# Fitting an antibody to a charged helical surface

How can one binder satisfy a surface where arginines, lysines and aspartates lie among exposed hydrophobic side chains? Covering greasy groups is generally favorable, but burying a charge is costly unless a partner replaces the water around it. An antibody Fv faces this problem on the largely helical site of our target, an OmpR/PhoB-type domain-containing protein from Sinorhizobium. All structures and binding outcomes here are computed predictions, not measurements.

Target sequence: MRGCLTPAEIRVFDKLLASGPEGIAKVDLSIHLFGDLGTAESKMNRTAKLVSRIRQKLDRYGYHIQRNPPLKHGVYRLIPEAA

Starting design: VH: QVQLQESGPGLVAPSQSLSITCTVSGFSNTFQSENWVRQPPGKGLEWLGMISFSGILHYNSALKSRLSISKDNSKSQVFLKMNSLHTDDTARYYCAREDAGSFQYWGQGTTVTVSS VL: DIVLTQSPASLSASVGETVTITCRASGNIEDYLAWYQQKQGKSPQLLVYYASSLADGVPSRFSGSGSGTQYSLKINSLQPDDFGSYYCQHDGDSYTFGGGTKLEIK

A model of the two together, with the target as the first chain:
């Protein structure tokens, strides 16, 4: 299946899943994924790239990623499609 | 300190199945994946597959049809099963814990010999 | 799939020399590359991650460098404990290892 998650994408999905309905700030997701690697801007850009790649794949897993929920700018969260 | 220990059968006949257990002890970061890597005698390292914190699987595409990875979080154990063994599957089998895309912690490995 | 090609496959050197081992990727891997040392009969040990960051406890005479498709591990002032095999590894669509470089005492 072309939409299979890669190891890096799985790390994003796992963290989003564990973050629950509160979601996770993009900055905190970047720290989870990369720690002290690279610059802050580089990590944020790579995080955005990974999130973008996953969006195309998540409909087959029954989820989508909400960006910037109401009153939560800069936050990502997983939304189950059956919810 | 995180420690990983593999336990396997040692000697297995061709066409049979291989089962290896990795037991994880010490402090655990719950967002890291558990991985299987093998090394045939005198040869290089080959990644076999992984199971993520939430249970998502990813396998080496060349071996996917023969591999099954699972875990039991209550026992801190990860399992590897490989079917339809051939003598080329003779190797030292490692479990390894990934952190940020590299393998920080390795078990000492267990040797599996596939021979008649 | 990314293929990693290490060179040389084997290398003989003396204590005190400086050596460089290379890892070439079949496509841009954006610094998602790690280096491991494996001494005879032992498990691999992480030396370098994200192309150039040293893992905890690794002596500063080890250094990683490179970008894009070309990466190197440099070992300054070789010590007796440095002989063994070295592997590069990429974190991409799957985890892949290079074929290895065996570093032998001359």
């Amino acid at each position: 299946m072309r939409g299979c998650l890669t190891p890096a994408e799985i790390r994003v999905f796992d963290k989003l899943l564990a973050s629950g309905p509160e979601g996770i700030a993009k900055v905190d997701l970047s720290i989870h994924l990369f720690g002290d690697l690279g610059t802050a801007e580089s990590k944020m850009n790579r995080t955005a790239k990974l999130v973008s790649r996953i969006r195309q794949k998540l409909d087959r897993y029954g989820y989508h990623i909400q960006r910037n929920p109401p009153l939560k700018h800069g936050v990502y969260r997983l939304i189950p499609e059956a919810a | 300190q995180v420690q990983l220990q593999e336990s396997g059968p040692g000697l297995v006949a061709p066409s049979q199945s291989l089962s290896i257990t990795c037991t994880v002890s010490g402090f655990s970061n719950t967002f890291q994946s558990e991985n299987w890597v093998r090394q045939p005698p005198g040869k290089g390292l080959e990644w076999l597959g992984m199971i993520s914190f939430s249970g998502i699987l990813h396998y080496n595409s060349a071996l996917k049809s023969r591999l099954s990875i699972s875990k039991d979080n209550s026992k801190s154990q990860v399992f590897l099963k490989m079917n339809s063994l051939h003598t080329d599957d003779t190797a030292r089998y490692y479990c390894a814990r990934e952190d940020a895309g590299s393998f920080q912690y390795w078990g000492q490995g267990t040797t599996v010999t596939v021979s008649s | 799939d990314i293929v990693l090609t290490q060179s040389p496959a084997s290398l003989s050197a003396s204590v005190g020399e400086t050596v460089t081992i290379t890892c070439r990727a079949s496509g841009n891997i954006e610094d998602y590359l790690a280096w491991y040392q494996q001494k005879q009969g032992k498990s691999p040990q992480l030396l370098v991650y994200y192309a150039s960051s040293l893992a905890d406890g690794v002596p500063s005479r080890f250094s990683g460098s490179g970008s894009g498709t070309q990466y190197s591990l440099k070992i300054n002032s070789l010590q007796p404990d440095d002989f063994g095999s070295y592997y590069c590894q990429h974190d991409g669509d799957s985890y892949t290892f290079g074929g290895g470089t065996k570093l032998e005492i001359k």

Numbering is sequential along each chain, not by an antibody scheme. Binder residues carry VH or VL, and residues without a prefix are the target's. Each step is compared with the parent, the best design so far.

## The VL tyrosines and the neighboring VH loops

Would VL Tyr49Val with VL Tyr95Ile be expected to mature affinity? VL Tyr49, in the framework, rests on Leu37, while VL Tyr95, in CDR-L3, lies against Pro7 and hydrogen-bonds to Arg11.

No, predicted affinity erodes, and the parent stays. No reliable bound structure emerges. Both replacements may be too short to stand in for a ring.

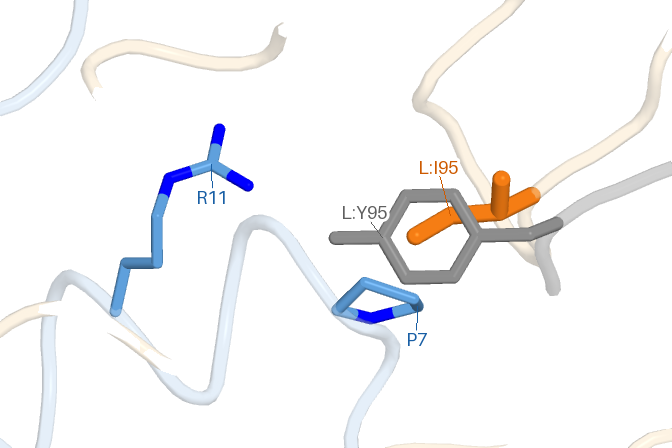
VL Tyr95Ile is shown with the old side chain gray, the new one orange, and target Pro7 and Arg11 blue. Only one of the repeated predictions is pictured each time, with dashes for its possible hydrogen bonds; the text counts only contacts that most of the models share.

Does VL Tyr50Glu with VL Ser94Met sacrifice predicted binding strength? VL Tyr50, in CDR-L2, contacts Leu37 and Arg46, hydrogen-bonding to the latter. VL Ser94, in CDR-L3, grazes Pro7.

Yes, much modelled strength is lost, and both changes are dropped. The binding geometry is uncertain, but a carboxylate may be a poor neighbor for Leu37.

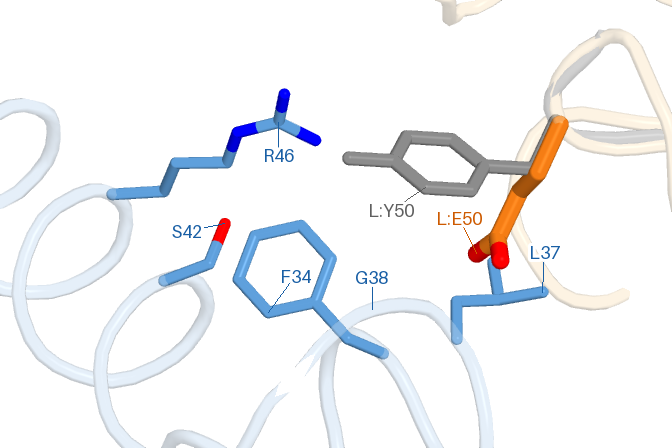
VL Tyr50Glu is overlaid on the parent's pose near target Phe34, Leu37 and Arg46.

True or false: VH Phe31Val with VH Ala100Gln strengthens predicted binding. VH Phe31, in CDR-H1, covers Lys15, Ala18 and His32, while VH Ala100, in CDR-H3, just reaches Arg11 and Leu33.

True, predicted binding improves, making this the parent. VH Val31 sits against Asp14, VH Gln100 meets Leu33 and Phe34, and VL Asp31 gains a salt bridge to Arg46. Better coverage of the hydrophobic patch may help, though neither change is isolated.

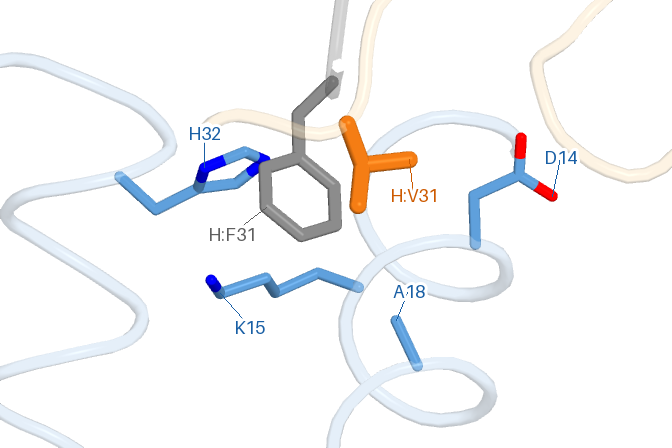
VH Phe31Val is shown with target Asp14, Lys15, Ala18 and His32.

Is the VL Tyr95Trp variant predicted to be the better binder? The tyrosine touches Pro7 and hydrogen-bonds to Arg11.

No, it is predicted far worse and is discarded. The complex cannot be placed with confidence. Since the earlier isoleucine variant also loses, the position may suit tyrosine's particular shape.

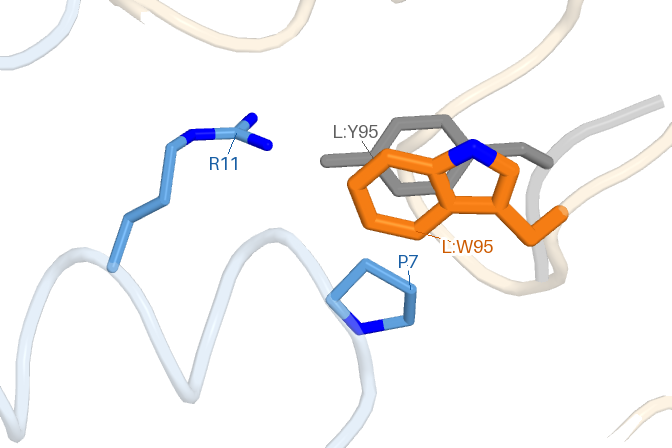
VL Tyr95Trp appears beside target Pro7 and Arg11.

Would VL Asp31Glu with VL Tyr50Asn count as affinity-maturing in the model? VL Asp31, in CDR-L1, pairs with Arg46. VL Tyr50 now lies on Phe34 and hydrogen-bonds to the Leu33 backbone.

Yes, computed affinity matures, and both changes carry forward. VL Glu31 pairs with Lys43, while VL Asn50 only brushes Leu33 and Phe34. VH Val31 adds Lys15, VH Gln100 bonds to the Gly35 backbone, and VL Tyr32 reaches Ala8, although VH Met50 leaves Pro7 and VL Ser53 leaves Leu37. The gain may reflect a resettling across the interface.

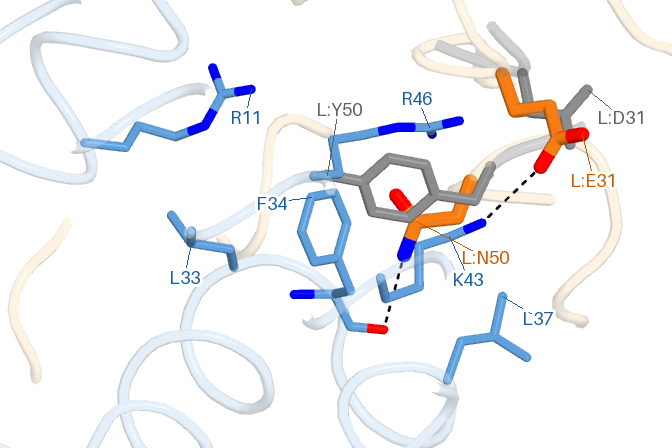
VL Tyr50Asn and VL Asp31Glu are shown with target Leu33, Phe34, Lys43 and Arg46.

## Around Asp14, Arg11 and Pro7

Does VH Ser52His with VL Ser53Met sacrifice modelled binding strength? VH Ser52, in CDR-H2, hydrogen-bonds to Asp14, and VL Ser53, in CDR-L2, skims Leu37.

Yes, predicted strength falls sharply, so the parent stands. There is no dependable pose, but histidine may crowd a spot where a small hydroxyl fits against the carboxylate.

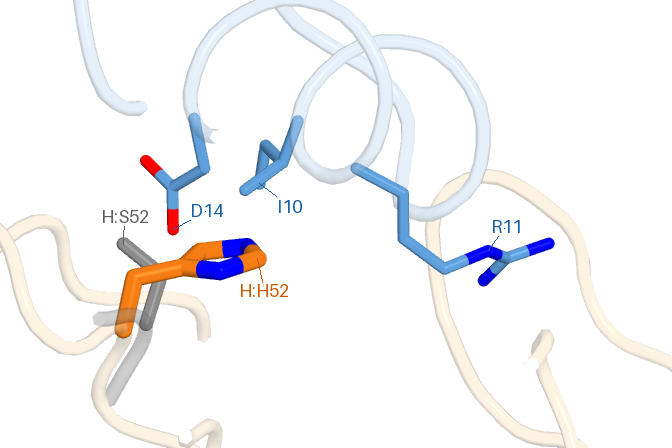
VH Ser52His is overlaid on the parent's pose near target Ile10, Arg11 and Asp14.

True or false: VH Glu98Asn with VL Ser52Asn strengthens computed binding. VH Glu98, in CDR-H3, lies along Arg11 and forms a salt bridge with it. VL Ser52 has no consistent target contact.

False; predicted binding gets much weaker, and neither change is kept. The structure is uncertain, but removing a countercharge for Arg11 seems the likelier cause.

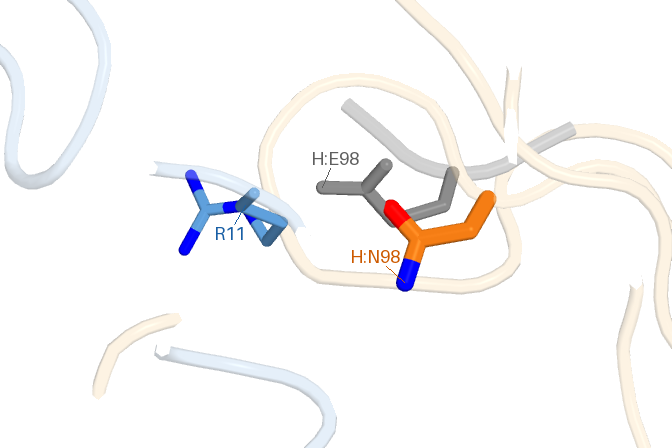
VH Glu98Asn appears beside target Arg11.

Is the VH His58Leu variant predicted to bind better? This CDR-H2 histidine rests against Pro7.

Yes, it is predicted better and becomes the parent. VH Leu58 touches both Pro7 and Ile10, and VL Ser53 regains Leu37. The VH Gln100 bond to Gly35 and the VL Glu31 bridge to Lys43 disappear. This lone change earns the credit, probably because leucine matches two nonpolar neighbors better than a polar ring does.

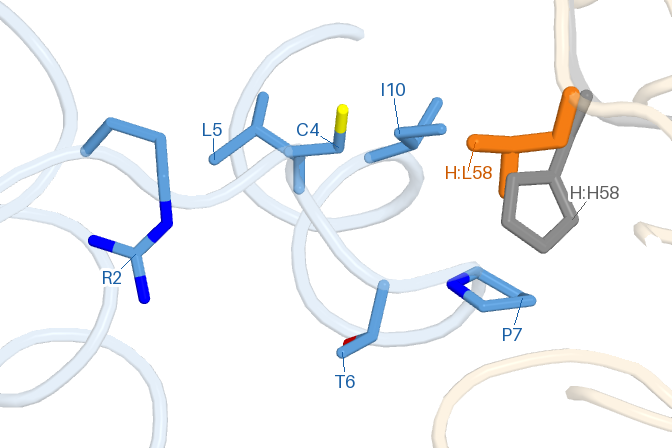
VH His58Leu is shown with target Leu5, Thr6, Pro7 and Ile10.

## The basic patch and the edge of CDR-L3

Would VH Ser52Asn with VL Glu30Gln be expected to mature affinity? The serine hydrogen-bonds to Asp14. VL Glu30, in CDR-L1, forms salt bridges with Lys49 and Arg53 and a backbone hydrogen bond with Arg46.

No, predicted affinity erodes severely, and the pair is dropped. No trustworthy pose results. Neutralizing the glutamate or enlarging the serine could each be responsible.

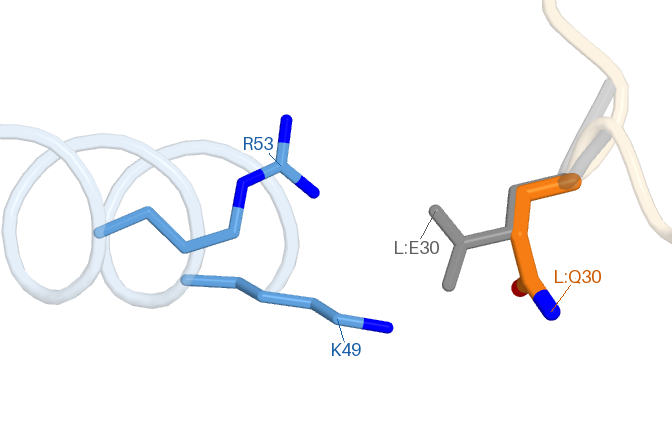
VL Glu30Gln is overlaid on the parent's pose near target Lys49 and Arg53.

Does VL Ser94Pro sacrifice predicted binding strength? The serine makes only glancing contact with Pro7.

No, modelled strength is roughly preserved, though the parent stays. VL Pro94 nestles against Pro7, but the added contact apparently brings little net benefit.

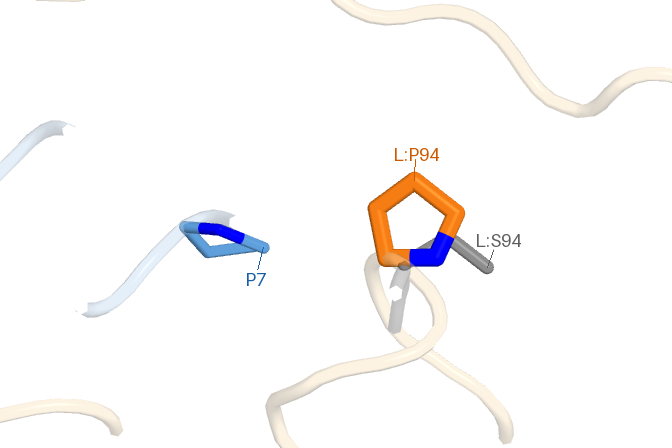
VL Ser94Pro appears beside target Pro7.

## The Leu33, Phe34 and Leu37 patch and nearby Arg11

True or false: VH Gln100Gly with VL Glu31Asp strengthens modelled binding. VH Gln100 leans on Leu33, and VL Glu31 now scarcely reaches Arg46.

False; predicted binding gets weaker, and the parent remains. VH Gly100 only grazes Arg11 and Leu33, and VL Asp31 finds no stable partner. Lost packing or a more flexible CDR-H3 may contribute.

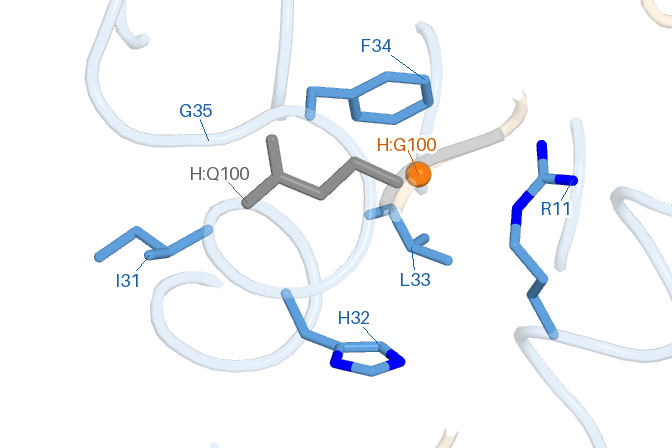
VH Gln100Gly is shown with target Arg11, His32, Leu33 and Phe34.

Is the VL Tyr49Asp variant predicted to be the better binder? The tyrosine lightly touches Phe34 and Leu37.

No, it is predicted worse and is set aside. VL Asp49 makes no lasting contact. VH Glu98 loses its packing against Arg11, VH Gln100 leaves Leu33, and VL Asn50 loses a bond to the Phe34 backbone. New hydrogen bonds, from VH Gln100 to the His32 backbone and VL Tyr32 to Arg46, do not compensate. The ring may help seat the neighboring loops.

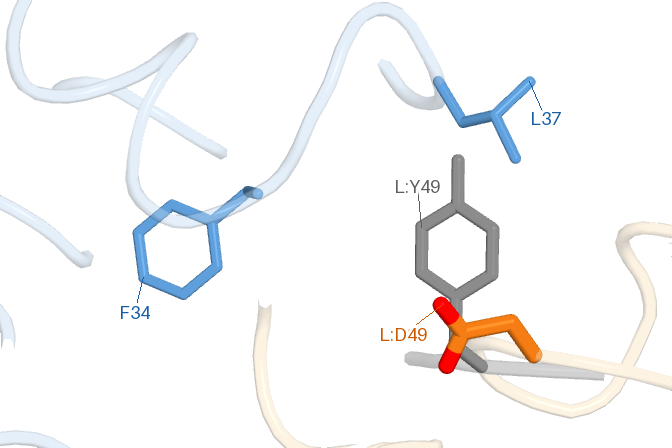
VL Tyr49Asp appears beside target Phe34 and Leu37.

Would VL Asn50Tyr with VL Asp91Glu mature computed affinity? VL Asn50 hydrogen-bonds to the Phe34 backbone, and VL Asp91, in CDR-L3, forms a salt bridge with Arg11.

No, predicted affinity stays about flat, and the parent is retained. VL Tyr50 bonds to the Leu33 backbone and covers Phe34 and Leu37. VL Glu91 keeps the bridge and adds Pro7 and Ala8. VL Glu31 pairs with Arg46, but VL Tyr95 loses its bond to Arg11, so gains and losses may cancel.

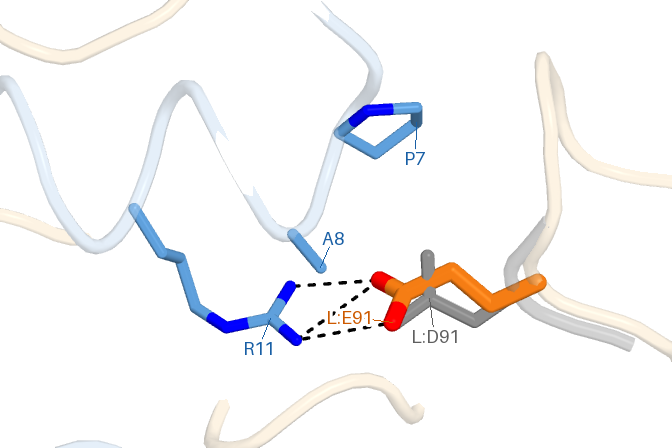
VL Asp91Glu is shown with target Pro7, Ala8 and Arg11.

Does VL Tyr49Thr with VL Asp91Pro sacrifice modelled strength? The tyrosine brushes Phe34 and Leu37, and the aspartate pairs with Arg11.

Yes, predicted strength drops, and neither change is kept. VL Thr49 has no steady partner, VL Pro91 trades the salt bridge for a backbone hydrogen bond with Arg11, and VH Gln100 leaves Leu33. Both the missing ring and the missing charge could matter.

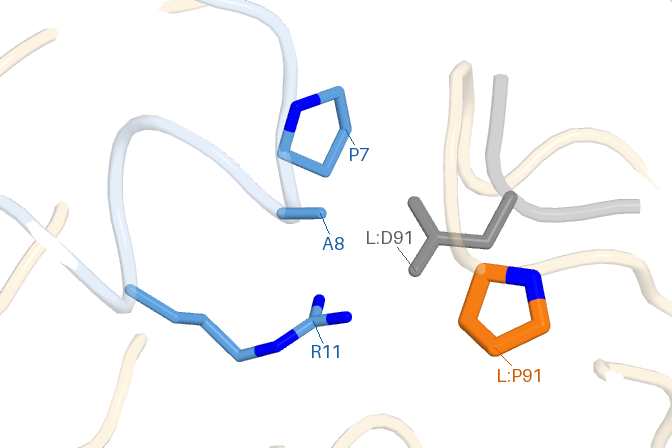
VL Asp91Pro is shown with target Pro7, Ala8 and Arg11.

## CDR-H3 and the surrounding loops

True or false: VH Ser54Arg with VH Gly101Trp strengthens predicted binding. VH Ser54, in CDR-H2, holds Asp14 through backbone and side-chain hydrogen bonds. VH Gly101, in CDR-H3, just meets Arg11.

False; computed binding gets far weaker, and the parent stands. No credible pose is available. Although arginine could in principle pair with Asp14, either bulky replacement may lack room.

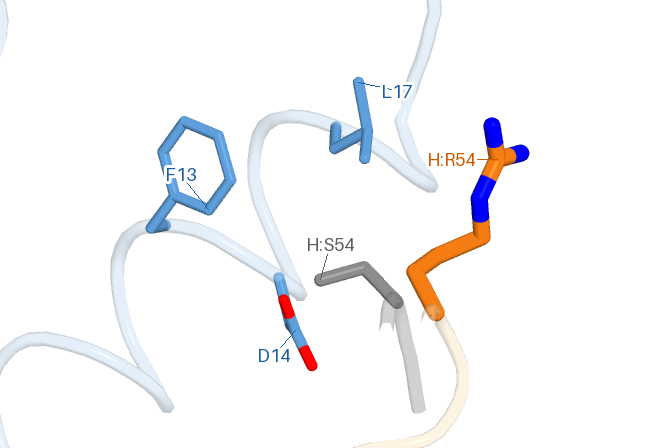
VH Ser54Arg is overlaid on the parent's pose near target Phe13, Asp14 and Leu17.

Is the variant with VH Val31Tyr and VH Gln100Gly predicted to bind better? The valine contacts Asp14, Lys15 and His32, and the glutamine rests on Leu33.

No, it is predicted far worse and is discarded. VH Tyr31 hydrogen-bonds to Lys15 and covers Lys15, Ala18 and His32, but leaves Asp14. VH Gly100 merely skims Arg11 and Leu33. Glycine again accompanies a loss, and the ring, placed much like the original phenylalanine, may add to it.

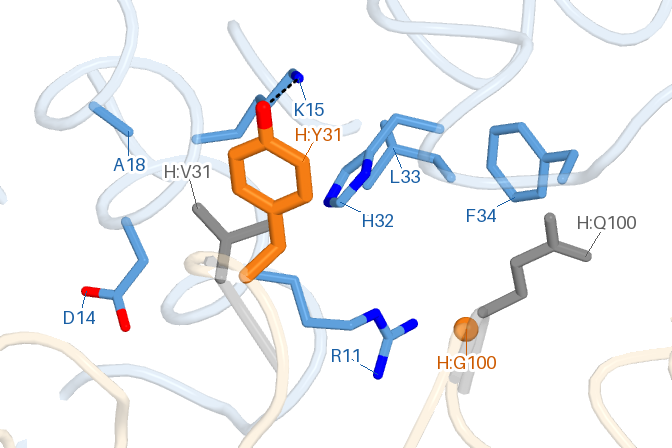
VH Val31Tyr and VH Gln100Gly are shown with target Asp14, Lys15, Ala18, His32 and Leu33.

Would VH Gln100Ala with VL Gly92Tyr be expected to mature affinity? The glutamine touches Leu33, while VL Gly92, in CDR-L3, grazes Thr6 and Pro7.

Yes, predicted affinity matures, and both changes are kept. VH Ala100 sits against Phe34, while VL Tyr92 only brushes Thr6, Pro7 and Arg53. These contacts do not clearly explain the gain.

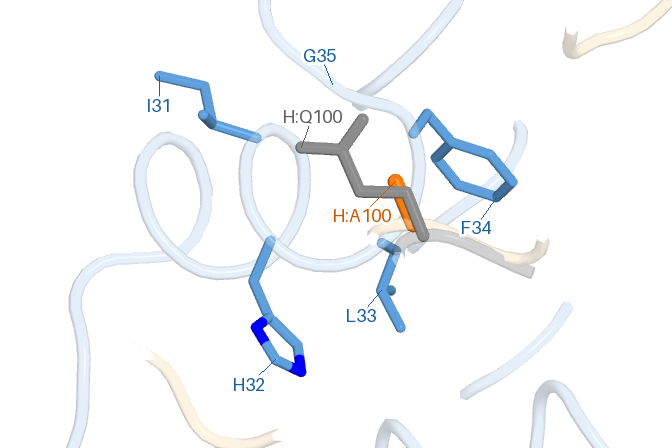
VH Gln100Ala is shown with target His32, Leu33, Phe34 and Gly35.

## The whole interface

That last variant is the best design, predicted to bind far better than the start. It carries VH Phe31Val, VH His58Leu, VL Asp31Glu, VL Tyr50Asn and VL Gly92Tyr, with VH position 100 back at alanine.

Final design: VH: QVQLQESGPGLVAPSQSLSITCTVSGFSNTVQSENWVRQPPGKGLEWLGMISFSGILLYNSALKSRLSISKDNSKSQVFLKMNSLHTDDTARYYCAREDAGSFQYWGQGTTVTVSS VL: DIVLTQSPASLSASVGETVTITCRASGNIEEYLAWYQQKQGKSPQLLVYNASSLADGVPSRFSGSGSGTQYSLKINSLQPDDFGSYYCQHDYDSYTFGGGTKLEIK

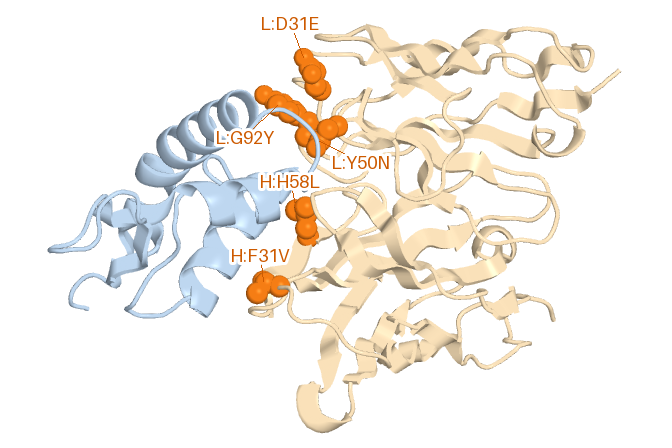
The final complex shows the target in pale blue, the binder in pale orange, and side chains that differ from the start as orange spheres.

The predictions favor acidic partners for the target's arginines: VH Glu98 and an acid at VL position 91 for Arg11, and VL Glu30 for Arg53. Around Asp14, they favor the small hydroxyls of VH Ser52 and VH Ser54, supported by a backbone bond involving VH Phe53. These preferences rest on contacts and paired changes, so individual contributions remain uncertain.

Single changes give firmer support to leucine at VH position 58 over Pro7, tyrosine at VL position 95 by Pro7 and Arg11, and tyrosine at VL position 49 beside Leu37. VH Met50 and VH Ile56 cover Ile10, and compact VH Val31 fits against Asp14, Lys15 and His32. Phe34 is met by VL Tyr32, VL Asn50 and VH Ala100, though tyrosine at VL position 50 and glutamine at VH position 100 also appear acceptable.

The predictions argue against removing those acids, enlarging the serines at Asp14, replacing VL Tyr49 or VL Tyr95, putting glycine at VH position 100, or placing a carboxylate beside Phe34 and Leu37.